The target is an Hcp family type VI secretion system effector from Pseudomonadota.

Target sequence: MPVPAYMTIEGATQGDISAGACSADSIGTLSKSSHEDEIMVQAFSGDIIVPKDPQSGQPSGQRVHDGFTITKIFDKSSPMLYQALSTGEQLNSVVLKWFRTAPSGEQEHYFTIEAKEATITGIRTQMPNCLDPNNNSFTHMEEVSFSYKEINWTHEVAGTSGTDSWNS

Starting nanobody, numbered sequentially along the chain: QVQLQESGGGLVQAGGSLRLSCAASGTTIEDNAMGWYRQAPGKEREFVATILPVGFRAYADSVKGRFTISRDNAKNTVYLQMNSLKPEDTAVYYCAVLAMPFSPPEYWGQGTQVTVSS

This is the structural model for those sequences.
Amino acid sequence: MPVPAYMTIEGATQGDISAGACSADSIGTLSKSSHEDEIMVQAFSGDIIVPKDPQSGQPSGQRVHDGFTITKIFDKSSPMLYQALSTGEQLNSVVLKWFRTAPSGEQEHYFTIEAKEATITGIRTQMPNCLDPNNNSFTHMEEVSFSYKEINWTHEVAGTSGTDSWNS
Amino acid sequence: QVQLQESGGGLVQAGGSLRLSCAASGTTIEDNAMGWYRQAPGKEREFVATILPVGFRAYADSVKGRFTISRDNAKNTVYLQMNSLKPEDTAVYYCAVLAMPFSPPEYWGQGTQVTVSS
């Protein structure tokens, strides 16, 4: 089974939006005691557009970051995320952590993305028709989209990192 | 020893599609950013796409919406799906290993020729 990613969010107004998101009171039997104050992330995608640098043919500092989108189940953070969207609240930090099975069999944190000066750009909520038996494998889910001004990537096992920012 | 073997190039009509594959050995693509670059005759090698170990990707503006980079960690293989091909996409396409997005490539493949006829 694929391992979910886990996310923390510090909002400029609401503070720790991810607090308790993976607790038993929040998501029931899906809760994880080692991740209680983190949002469980089921899917992630993000894209960057790179203008051509006519001098070198290499990526330039004029990159366009389209942002990223996560898929999550409803949890304790959901109302706070709707509030942040409705007010345009700046998220000071959004940290995503990826895990994989180490050779020891333990889950190891191997990759981190941190977005700074982020904003929620949209939330798409869906609940498939629960009376349709073809939907028995679906749960209540939401897609949350983010923009950011700065992003950092770290491979925690290989010890490599990168960053990009665009303030204009 | 890191080796990258591209395949899937060829001749295709404008508007057509091709899928390039890059089989890696001597390294694990899950630990690296992987990329595609291309070089047209008489021009410098240019960036096409890159993919992180996670679901983050980068594309040159000229290929946005037409090309998709993907990976299969079990096969240690990276793909480039090229749709709506144009004559200006004609080039030798190279697979590359990078430490992180936008880092200089550390290793290169031999390249595969893509020719788009009008």

All structures and changes in binding described here are computed predictions, not measurements.

The first mutant, F56I, is predicted to bind far worse than the starting design. In the parent, F56 of CDR2 lies against the target's F44, G46, D47, I48, I113 and I151, a largely hydrophobic patch. The mutant has no reliable placement. Isoleucine is also hydrophobic, but its branch next to the backbone may fit this site badly.

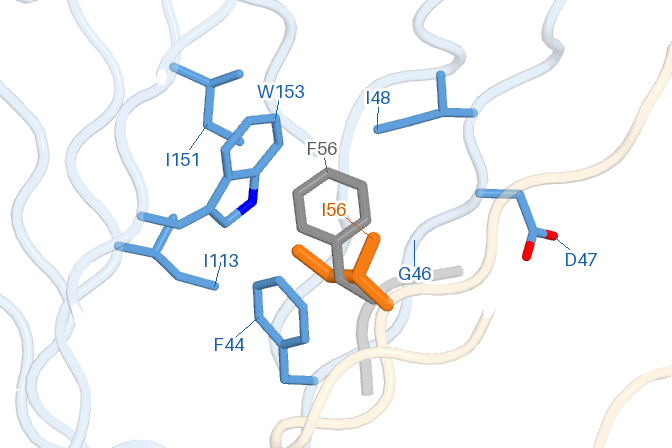
F56I, with the old side chain gray, the new one orange and target residues, including F44, I48, I113 and I151, blue. Only one of the repeated predictions is pictured each time, with dashes for its possible hydrogen bonds; the description keeps to bonds found in a majority of the models.

M100F, in CDR3, is a poorer predicted binder. The methionine rests on the target's T160 and S161, and the model cannot dock the phenylalanine version with confidence. A rigid ring may be unable to follow a surface that a flexible chain can.

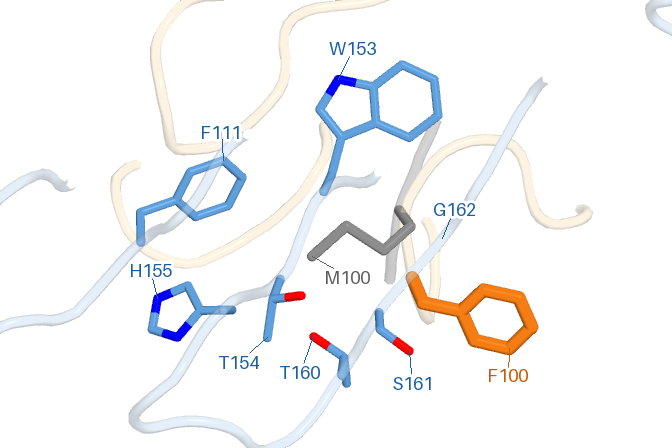
M100F laid onto the parent's pose, near target W153, T160 and S161.

F56L leaves predicted affinity about the same. Leucine keeps only G46 and I48 of the ring's target partners, and binder G55 loses its backbone hydrogen bond to target G46, while binder E30 gains contact with target Y110. Leucine branches farther from the backbone than isoleucine, which may be why it is tolerated. The parent keeps F56.

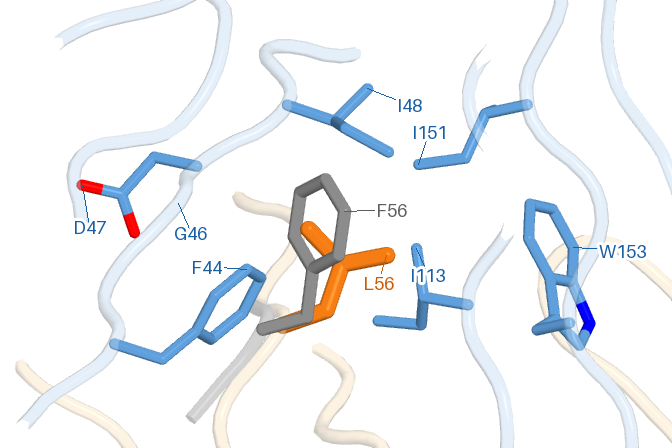
F56L with target F44, G46, I48 and I151.

With Y59L, predicted affinity rises. Either residue at this CDR2 position forms backbone hydrogen bonds with target I48 and V50, so the visible changes lie elsewhere. Binder R45 gains a hydrogen bond to target Q58 and binder E46 meets target G57, while binder A58 and F102 ease away from target I48 and W153, respectively. The smaller side chain may let the framework settle differently. Y59L becomes the parent.

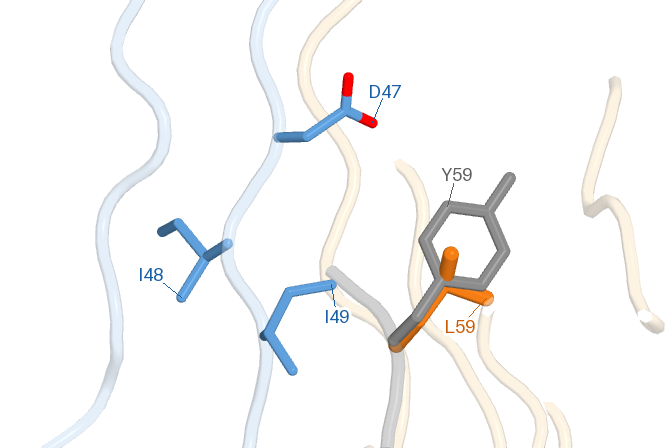
Y59L beside target D47, I48 and I49.

F102K is predicted to be very harmful. The CDR3 phenylalanine sits against the target's I48, V50 and R63, and no trustworthy complex emerges with lysine. The mutation probably both weakens hydrophobic packing and brings a positive charge close to that arginine.

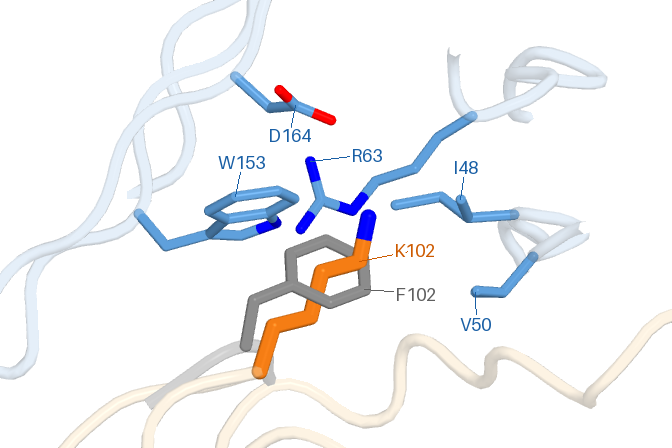
F102K laid onto the parent's pose, near target I48, V50 and R63.

L52H is a much poorer predicted binder. L52 in CDR2 nestles against the target's F111 and W153, whereas the mutant's position is uncertain. Histidine is flat and polar, and burying it against these aromatics would likely leave its nitrogens without hydrogen-bond partners.

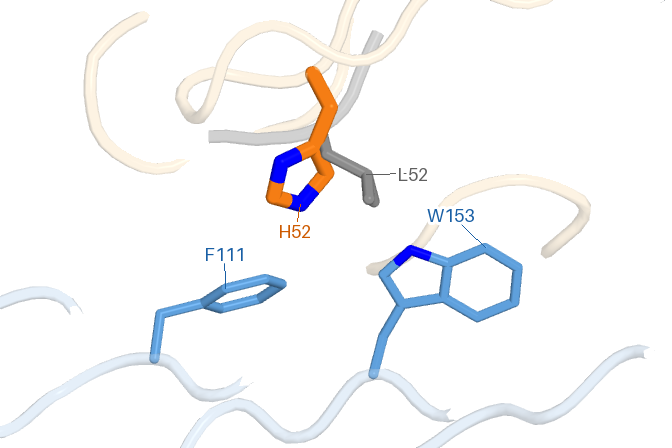
L52H with target F111 and W153.

Predicted affinity falls sharply with A58D. The parent's alanine only grazes target I48 and V50, and the aspartate mutant finds no dependable docking. Light contact need not mean spare room: a larger, charged group may be both crowded and stripped of water here.

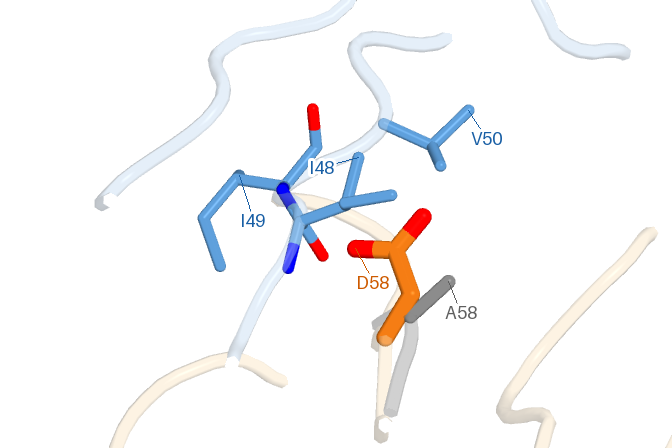
A58D laid onto the parent's pose, beside target I48, I49 and V50.

L59M is predicted to be harmless but no help, so leucine stays. The backbone bonds to target I48 and V50 persist, although the contacts of binder R45 and E46 with target Q58 and G57 disappear. Those contacts therefore seem an incomplete explanation for the earlier gain from Y59L.

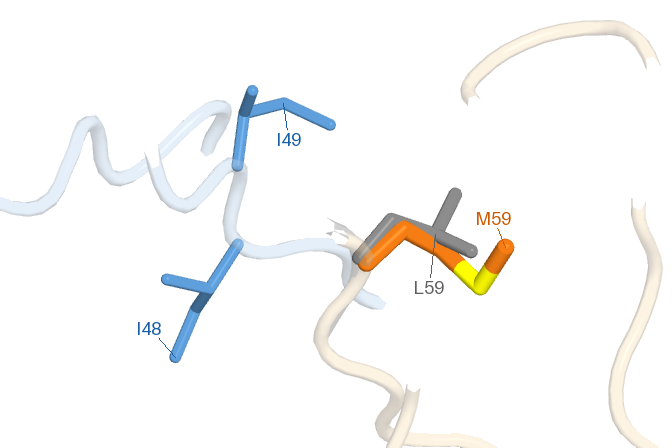
L59M beside target I48 and I49.

G55R is predicted to bind much worse. The parent's glycine makes a backbone hydrogen bond with target G46, and with arginine the model settles on no clear arrangement. Glycine allows close approach and unusual backbone angles, either of which a long side chain could spoil.

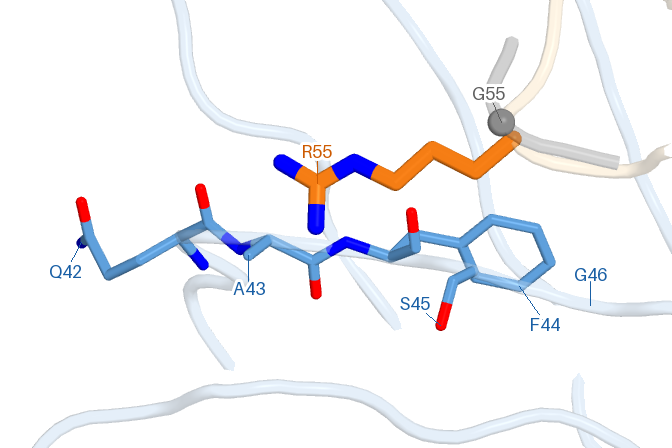
G55R laid onto the parent's pose, near target F44, S45 and G46.

P53Y brings a steep fall in predicted affinity. The proline touches target F111, and the mutant cannot be positioned reliably. Tyrosine adds considerable bulk and removes proline's constraint on CDR2; either could be responsible.

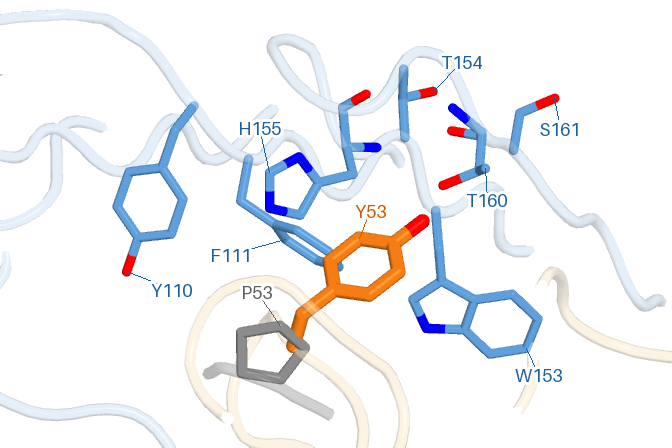
P53Y laid onto the parent's pose, near target Y110, F111 and W153.

F56Y is a far poorer predicted binder. It adds just a hydroxyl to the ring that lies among target F44, I48, I113 and I151, yet no convincing complex results. The hydrophobic site probably lacks room or a polar partner for that group.

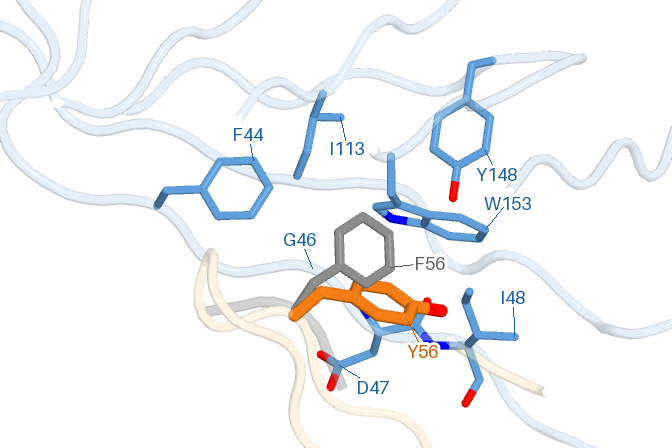
F56Y laid onto the parent's pose, among target F44, I48, I113 and Y148.

F56M is predicted to bind better. Methionine retains target F44, G46, I48 and I151, gives up D47 and I113, and reaches W153. Elsewhere, binder D31 gains a hydrogen bond to target H155, binder F102 meets target P59, and binder R38 is no longer close to the like-charged target K52, though the bond between binder G55 and target G46 is lost. An unbranched, nonpolar chain may adapt to this site best. The mutant becomes the parent.

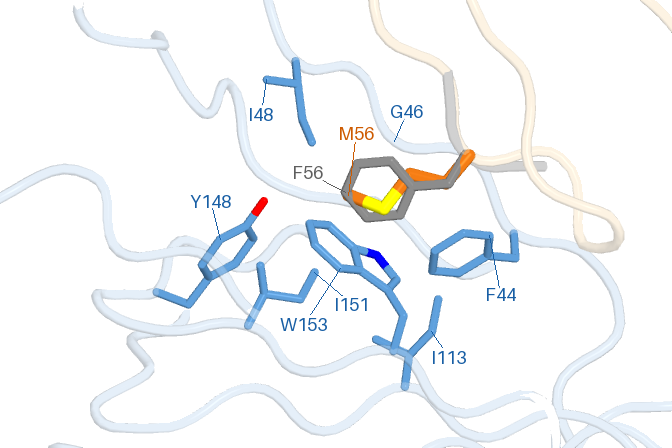
F56M among target F44, I48, I151 and W153.

P101M, in CDR3, is a far better predicted binder. Both residues contact target W153, but now binder F102 reaches that tryptophan too, and binder A99 gains a backbone hydrogen bond to target T160. The bond from binder D31 to target H155 goes, as do the contacts of binder E44 with target S56 and binder F102 with target P59. Removing proline may free the loop to lie more snugly on the target. This mutation is carried forward.

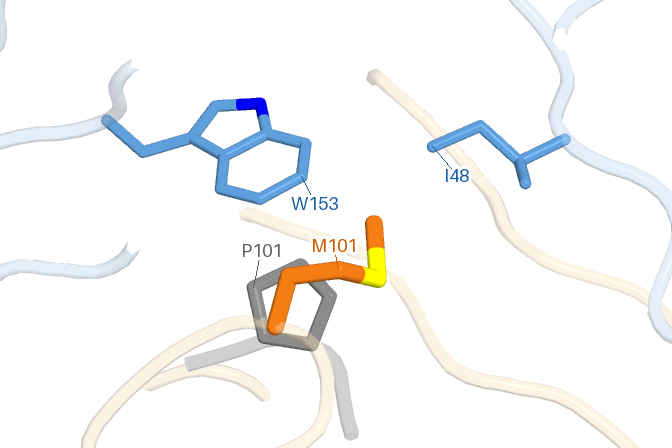
P101M with target I48 and W153.

A58I is predicted to be very harmful. Isoleucine presses on target I48 where alanine only brushed it, but binder M56 loses contact with I48, and binder A99 and D31 no longer pack against target T160 and H155, respectively. New contacts, a D31 hydrogen bond to H155 and binder F102 against target D164, do not compensate. Even nonpolar bulk seems to push the neighbors out of place.

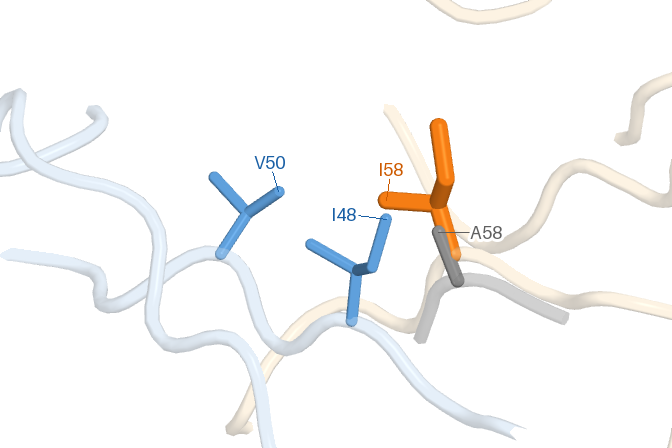
A58I against target I48 and V50.

A58K is also predicted to bind far worse, and alanine's light touch on target I48 and V50 gives way to an uncertain complex. With acidic, basic and hydrophobic replacements all faring badly, size is the likeliest shared cause.

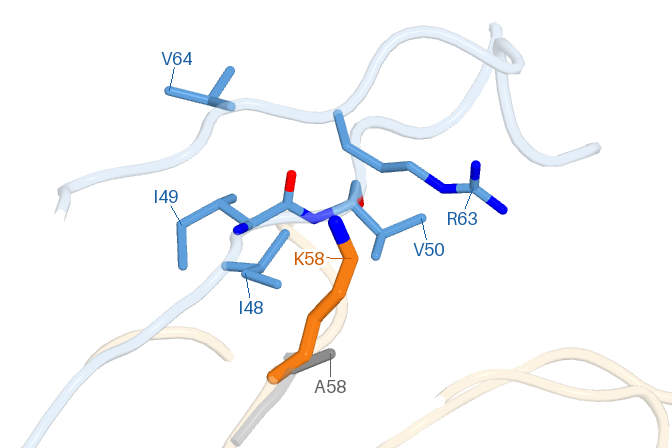
A58K laid onto the parent's pose, near target I48, V50 and R63.

With F102L, predicted affinity falls. Leucine keeps target R63 and picks up D164, but loses I48 and W153. Binder D31 trades packing for a hydrogen bond with target H155, binder M100 leaves H155, and binder A99 no longer rests on target T160. Leucine suffers less than lysine did, suggesting that hydrophobicity helps but the ring's size and shape matter too.

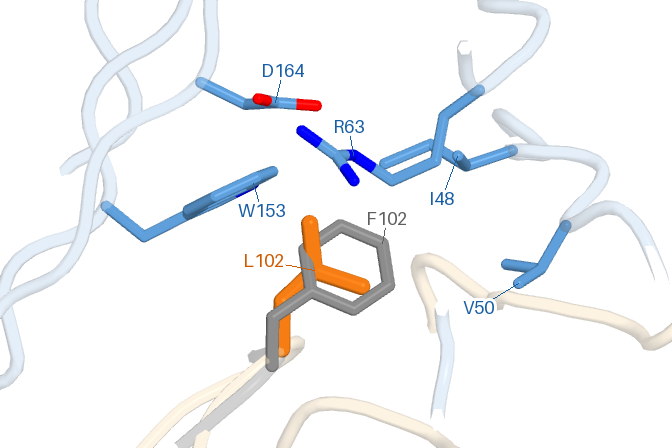
F102L near target I48, R63, W153 and D164.

The best design overall is F56M/Y59L/P101M, predicted with a confident interface and to bind far better than the starting nanobody.

Final sequence: QVQLQESGGGLVQAGGSLRLSCAASGTTIEDNAMGWYRQAPGKEREFVATILPVGMRALADSVKGRFTISRDNAKNTVYLQMNSLKPEDTAVYYCAVLAMMFSPPEYWGQGTQVTVSS

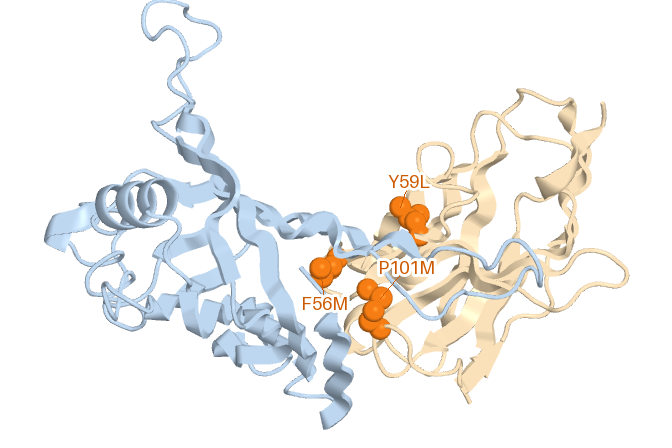
The final complex, with the target pale blue, the binder pale orange and the side chains at F56M, Y59L and P101M as orange spheres.

The predictions favor a binder that pairs its backbone with the target strand from G46 to V50, here through binder R57, L59 and D61, and covers the adjoining hydrophobic surface. Along that stretch they favor glycine at binder position 55, methionine at 56, a small alanine at 58, and leucine or methionine at 59. Target F111 and W153 are best served by nonpolar partners: L52 and P53 in CDR2, and flexible methionines at 100 and 101 with an aromatic F102 in CDR3. Predicted salt bridges join binder E30 and D31 to target R100, binder E46 to target K52, and binder R57 to target D47, though no mutant tests them directly. The predictions argue against added bulk at binder positions 53, 55 and 58, polar or charged groups at 52, 56 and 102, branching next to the backbone at 56, and rigid rings at 100 and 101.